Client: My target is an N-acetyltransferase from Actinomycetes, possibly a single domain of it.

Target sequence: MRGYGLWALEHRGSGAFLGFTGLAPMPVGVPGAGGVEVGWRLAREAWGQGYATEAAKAALAVAFDELRLDEVNSITAVLNAPSRAVMVRLGMTLSDEFEHPRIAAGSPLRPHVRYLLARPEH

Starting 91-residue minibinder: QRNFRIRFRSDDGEETLDIEIEVNGKTLLLVQLSEEMERMARKYGFDPGSDFEEEEETEEQKRFRKLMKKYLKKIFSEEAFEKLFDSLDEQ

Co-folded model of the target and the binder:
């Protein structure tokens, strides 16, 4: 069993579908390739309520407690301020800046950042 | 500290990991997708490893959301999920 993948996020009370969070292998050709990343994508109606942060915390707990990973990555475009804010709120730290190899040269989305979070064991 | 519960469930012979979390008094469910649904999510640009898009949803993404709602409705008819919901509401 791989033990990780994509989770659909739903508000129980209303039944509204809010988006996705999950764990996935890091893309090939970026810093941290070979590792695992956490990510999320919420419907716009769900933004600004802490849902991405809390859902990602649960995904990270799976990564660290169930899968026993040593660290987890997250990457996004430099311009993606909302996602970077979530990464900071999760306690992740900036590790790398890079140009995403699958985004066209000249695109304002090509500059990316990689954040890291180590398993909290001491 | 954990703000969530983890549950395993069988879905078409596959074991999946579901999570329930609470955010500001609201209960959210994280329902693990089957491999087929995960593949479709990735196809329609919902891959968590893909770049953030700052634009409105595409028509393909809107259609996939409708499919996802139908999928979740099918799963949530399971009595086990309803019992879990009820137990959390009664704190």
């Amino acid at each position: 069993m791989r033990g990780y993948g994509l989770w659909a996020l739903e508000h129980r009370g209303s039944g509204a579908f809010l988006g996705f969070t999950g764990l996935a292998p890091m893309p090939v050709g970026v810093p941290g390739a070979g590792g695992v990343e956490v990510g999320w994508r919420l419907a716009r109606e769900a933004w600004g309520q802490g849902y991405a942060t809390e859902a990602a915390k649960a995904a990270l707990a799976v990564a660290f407690d169930e899968l026993r990973l040593d660290e987890v990555n997250s990457i996004t475009a430099v311009l993606n301020a909302p996602s970077r804010a979530v990464m900071v709120r999760l306690g992740m730290t900036l590790s790398d800046e890079f140009e995403h190899p699958r985004i066209a040269a000249g695109s304002p989305l090509r500059p990316h950042v990689r954040y890291l979070l180590a398993r909290p064991e001491h | 500290q954990r703000n969530f519960r983890i549950r395993f469930r069988s879905d078409d012979g596959e074991e999946t990991l579901d999570i329930e979390i609470e955010v500001n008094g609201k209960t959210l469910l994280l329902v693990q997708l089957s491999e087929e649904m995960e593949r479709m999510a990735r196809k329609y640009g919902f891959d968590p490893g893909s770049d953030f898009e700052e634009e409105e949803e595409t028509e393909e993404q809107k259609r996939f959301r409708k499919l996802m709602k139908k999928y979740l409705k099918k799963i949530f008819s399971e009595e086990a999920f309803e019992k879990l919901f009820d137990s959390l509401d009664e704190q």

Where is the site?

Consultant: The binder's third strand pairs with the target strand running from L6, and side chains spread over the neighbouring sheet and a helix. All structures and binding outcomes here are computed, not measured. Substitutions are always in the binder, and the residues they contact are the target's. Each variant is compared with the reference, the best design so far.

Client: Binder L29 pairs its backbone with target E10. True or false: with L29I, the binder no longer binds as well as the reference.

Consultant: False; it is predicted to bind about as well. I29 keeps the pairing and adds contact with R12, while binder K26 loses its hydrogen bond to Q49. Backbone pairing probably tolerates either side chain.

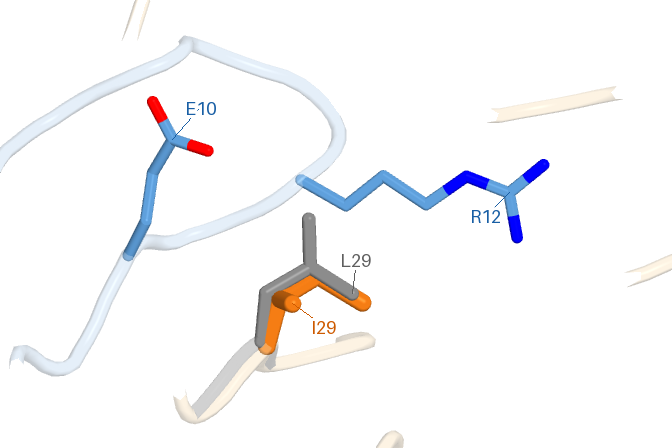
L29I near target E10 and R12, with the old side chain gray, the new orange and target residues blue. Dashes in these pictures mark polar contacts in a single prediction; the text counts only contacts that most of the models share.

Client: V23 rests on target Y51 and E54; G49 grazes E37. True or false: V23K+G49R changes binding very little.

Consultant: False; predicted binding deteriorates, and the model cannot place the binder reliably. Either new positive charge could be responsible.

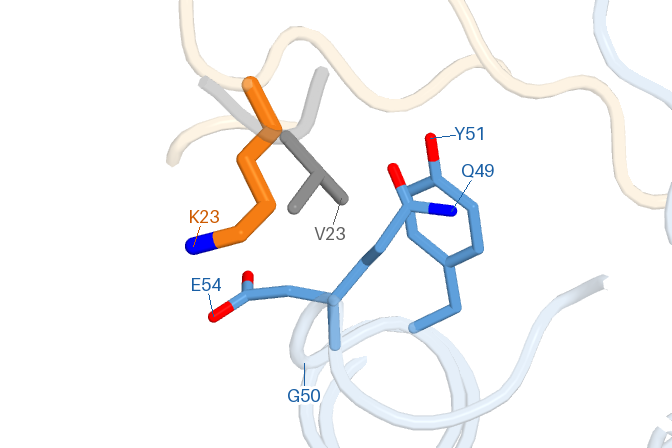
V23K near target Q49, G50, Y51 and E54.

Client: Binder E54, in a loop, just brushes target N80. Is the binder improved by E54Y?

Consultant: It appears not; predicted binding hardly changes. The tyrosine only skims L79 and L109, probably burying too little surface to matter.

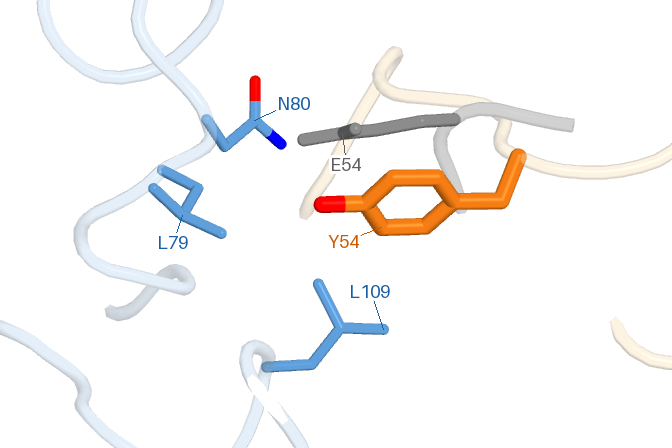
E54Y near target L79, N80 and L109.

Client: L30 nestles against target W7, L9, T21 and A55, and K26 contacts H11 and Q49. D18 and K69 scarcely reach the target. With D18N+K26N+L30K+K69R, does the binder become less sticky?

Consultant: Yes, far less sticky in the prediction, with no dependable pose. Burying lysine in the hydrophobic patch around position 30 is a plausible cause, though it isn't isolated.

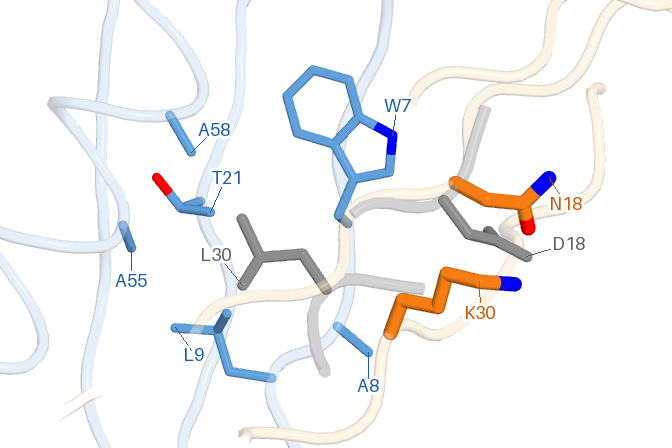
L30K and D18N near target W7, L9, T21 and A55.

Client: F4 lies on target A58 and A61, L30 in that same patch, F52 on N80, and M68 on F17 and F20. Is F4S+L30E+F52Y+M68L likely to hurt the interaction?

Consultant: Yes, it likely hurts badly, and no clear pose emerges. A charge at position 30 is again suspect, but so is losing the F4 ring.

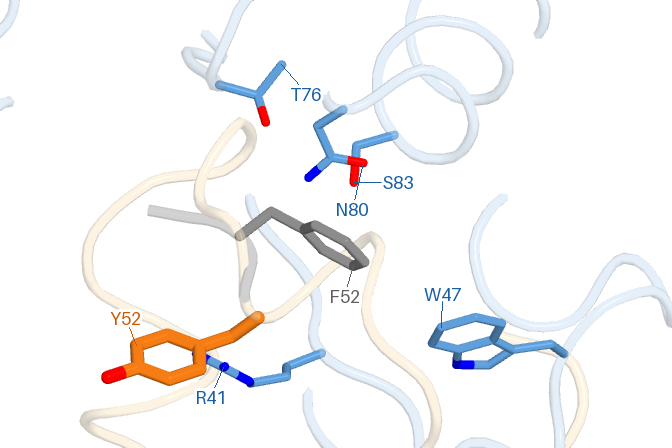
F52Y, overlaid on the reference pose, near target R41, W47 and N80.

Client: E20 only grazes target R12. True or false: with E20D, the binder no longer matches the reference.

Consultant: True, it is predicted to bind less well, in an uncertain position. So faint a contact doesn't explain this; aspartate's poorer fit to strands might.

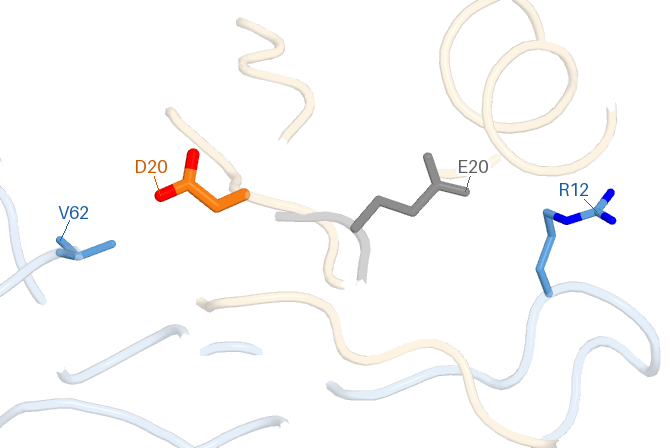
E20D, overlaid on the reference pose, near target R12 and V62.

Client: M68 sits against target F17 and F20. True or false: M68I changes binding very little.

Consultant: True, as modelled. Isoleucine touches both rings, although binder A41 and F64 lose contact with F20. Another hydrophobic side chain seems adequate here.

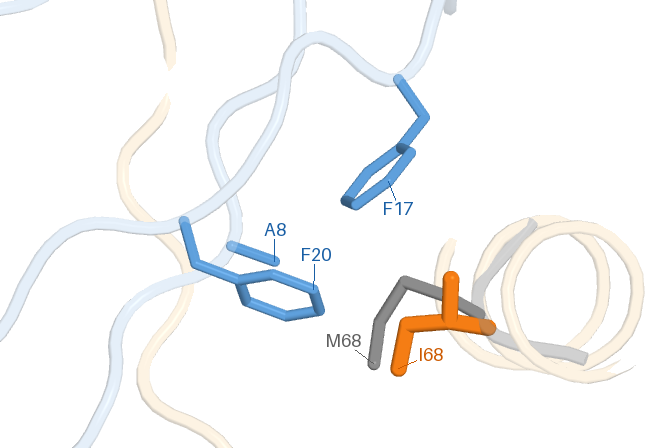
M68I near target A8, F17 and F20.

Client: R42, in the first helix, makes glancing contact with target A24. Does R42G improve the binder?

Consultant: It appears not; predicted binding worsens and the pose becomes doubtful. Glycine may destabilize the helix, since there is little contact to lose.

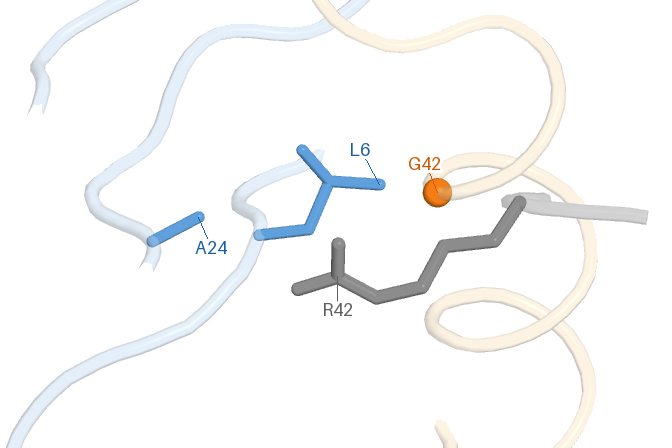
R42G, overlaid on the reference pose, near target L6 and A24.

Client: L30 and Q32 both touch target W7, S50 brushes R41, and F76 meets E10. With L30V+Q32K+S50A+F76Q, is the binder less sticky?

Consultant: Yes, less sticky by prediction, without a trustworthy pose. Valine may underfill the space leucine occupies, but the other substitutions could contribute.

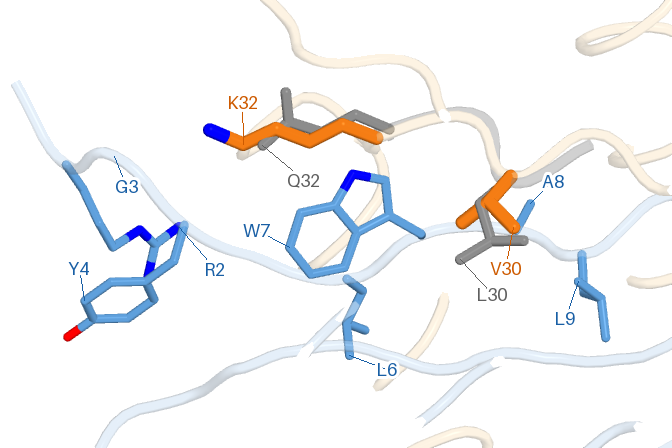
L30V and Q32K near target L6, W7, A8 and L9.

Client: L33 pairs its backbone with target L6 and leans on L6 and F20. Is L33Q likely to hurt?

Consultant: Yes, it likely does, and the model finds no convincing placement. Glutamine could still pair its backbone, so the likelier cost is a polar group between hydrophobic neighbours.

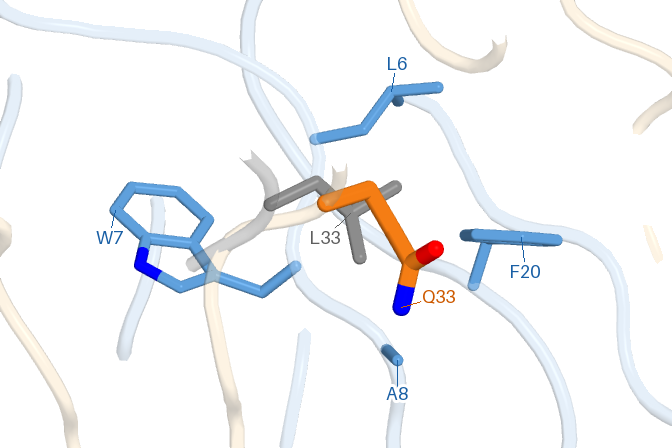
L33Q near target L6, W7, A8 and F20.

Client: E53 skims target R41, and F76 touches E10. True or false: E53N+F76Y leaves the binder weaker than the reference.

Consultant: False; it is expected to bind about as well. N53 stays peripheral and Y76 holds no steady contact, while binder F81 reaches R12. Neither original contact seems essential in this pose.

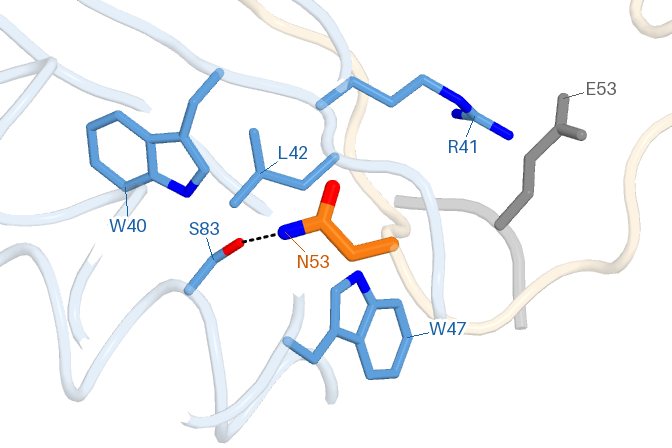
E53N near target R41 and W47, with the old binder overlaid on the new pose.

Client: E38 forms a salt bridge with target R2 and touches G5 and L6; D51 grazes R41. True or false: E38N+D51F changes binding very little.

Consultant: False; predicted binding improves, making this the reference. N38 hydrogen-bonds to the L6 backbone, F51 lies against R41, and binder E15 takes over the bridge to R2. Aromatic rings suit arginine's flat end, but either substitution could supply the gain.

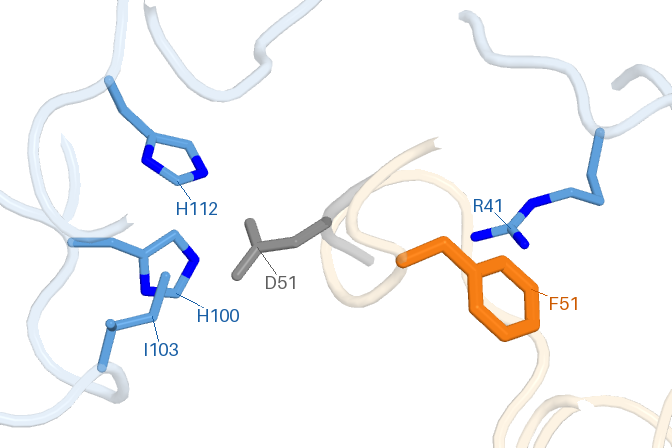
D51F near target R41, H100, I103 and H112.

Client: L17 touches target G3 and V62, and its backbone hydrogen-bonds to W7. D47 sits near the like-charged E37; S77 and A80 have no lasting contacts. Is the binder improved by L17I+D47G+S77K+A80S?

Consultant: It appears so in the prediction, and all four carry forward. I17 keeps those contacts and adds R2 and E66; the other three hold none steadily. Broader packing or relief of charge repulsion may each help.

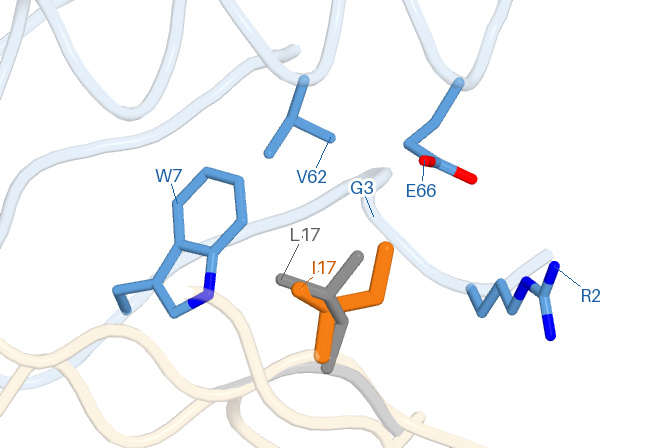
L17I near target R2, G3, W7, V62 and E66.

Client: V31 pairs its backbone with target A8. With V31K, does the binder become less sticky?

Consultant: No, it is predicted to be stickier, and becomes the reference. K31 keeps the pairing and adds a salt bridge with E10, a likely source of the gain. The pose also shifts, bringing binder R42 onto P25 and F46 onto L6.

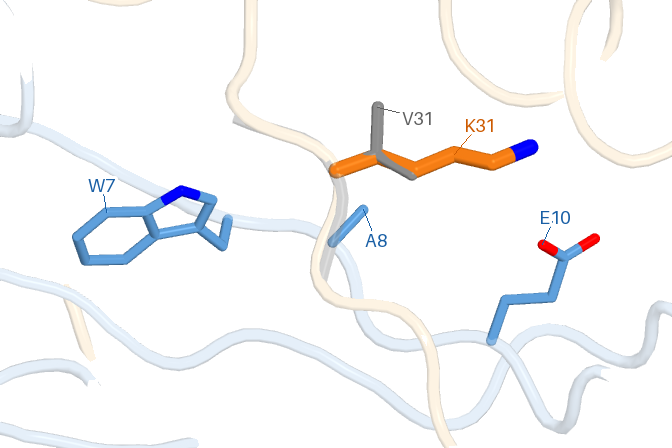
V31K near target W7, A8 and E10.

Client: Q32 rests on target W7, S50 hydrogen-bonds to E37, F52 now has no steady partner, and L84 touches F17, A43 and E45. Is Q32K+S50D+F52P+L84F likely to hurt?

Consultant: Yes, it likely hurts greatly. K32 hydrogen-bonds to the Y4 backbone and D50 to T76, P52 meets R41, and F84 spreads onto F20 and L42. Yet binder L72 leaves F20 and F85 leaves F17. The larger ring may displace its neighbours, though no substitution is singled out.

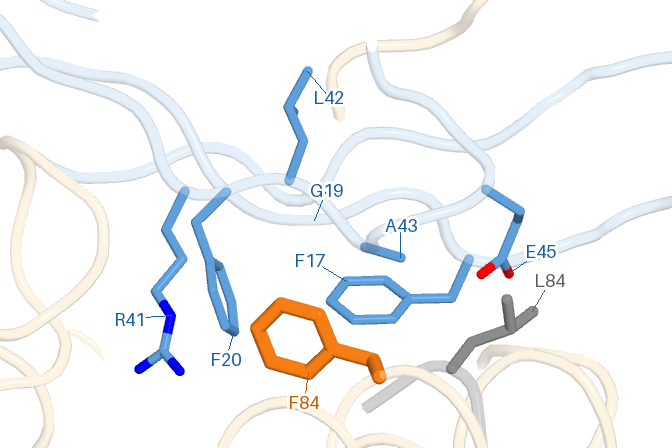
L84F near target F17, F20, R41, L42 and A43.

Client: Q32 touches target W7, and F51 lies on R41. True or false: with Q32V+F51H, binding falls below the reference.

Consultant: True, it is predicted to bind far less well. V32 still touches W7, but H51 leaves R41 and makes backbone hydrogen bonds to N80 and S83. Losing the ring's packing may matter, as may losing glutamine.

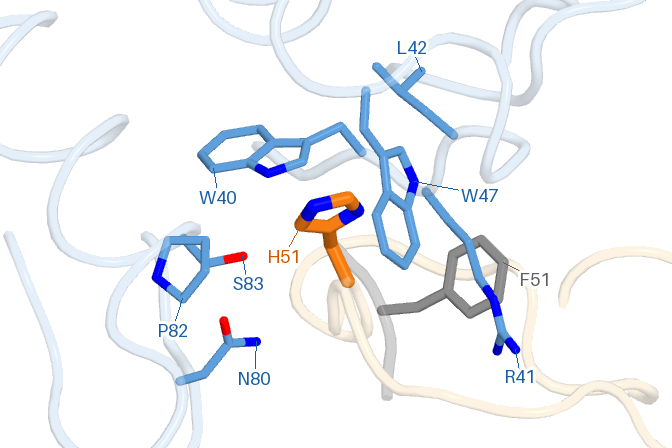
F51H near target R41, N80 and S83, with the old binder overlaid on the new pose.

Client: V23 sits on target Y51 and E54. True or false: V23H changes binding very little.

Consultant: False; modelled binding improves, so H23 is kept. It retains both contacts and hydrogen-bonds to the Q49 backbone, while binder N3 gains a hydrogen bond to target E54. A ring that both packs and donates a hydrogen bond seems to suit this polar edge.

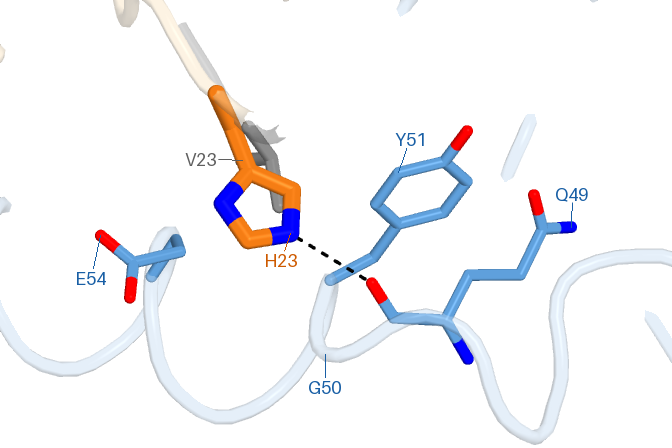
V23H near target Q49, G50, Y51 and E54.

Client: Which design is best overall?

Consultant: The one carrying L17I+V23H+V31K+E38N+D47G+D51F+S77K+A80S. Its modelled interface is confident, and its predicted binding is far better than the starting design's.

Final sequence: QRNFRIRFRSDDGEETIDIEIEHNGKTLLLKQLSEEMNRMARKYGFGPGSFFEEEEETEEQKRFRKLMKKYLKKIFKEESFEKLFDSLDEQ

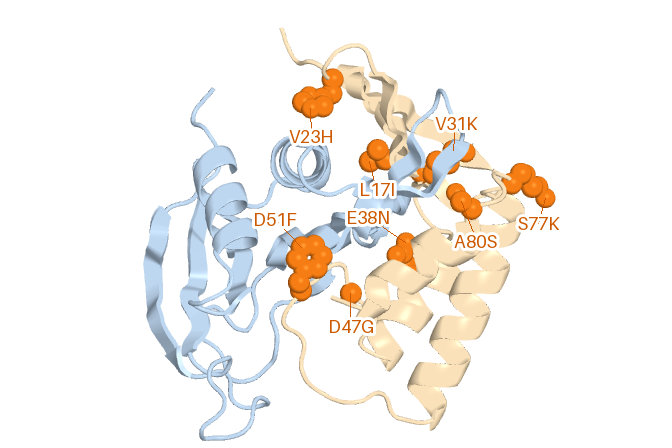
The final complex, target pale blue and binder pale orange, with changed side chains as orange spheres.

Client: What does this target want from a binder?

Consultant: The predictions favor backbone pairing from binder positions 27, 29, 31 and 33 to target R12, E10, A8 and L6. Around that, they favor hydrophobic side chains: L30 against W7 and L9, L33 against L6 and F20, and helix residues covering F17 and F20. At the edges, they favor K31 beside E10 and H23 beside Q49 and Y51. N38, F51 and I17 also look suitable, though each arrives with other substitutions.

They disfavor glutamine at 33, aspartate at 20 and glycine at 42. Less certainly, since the evidence comes from combined substitutions, they argue against a charged or smaller residue at 30 and against replacing Q32. Extra contacts alone do not ensure better predicted binding.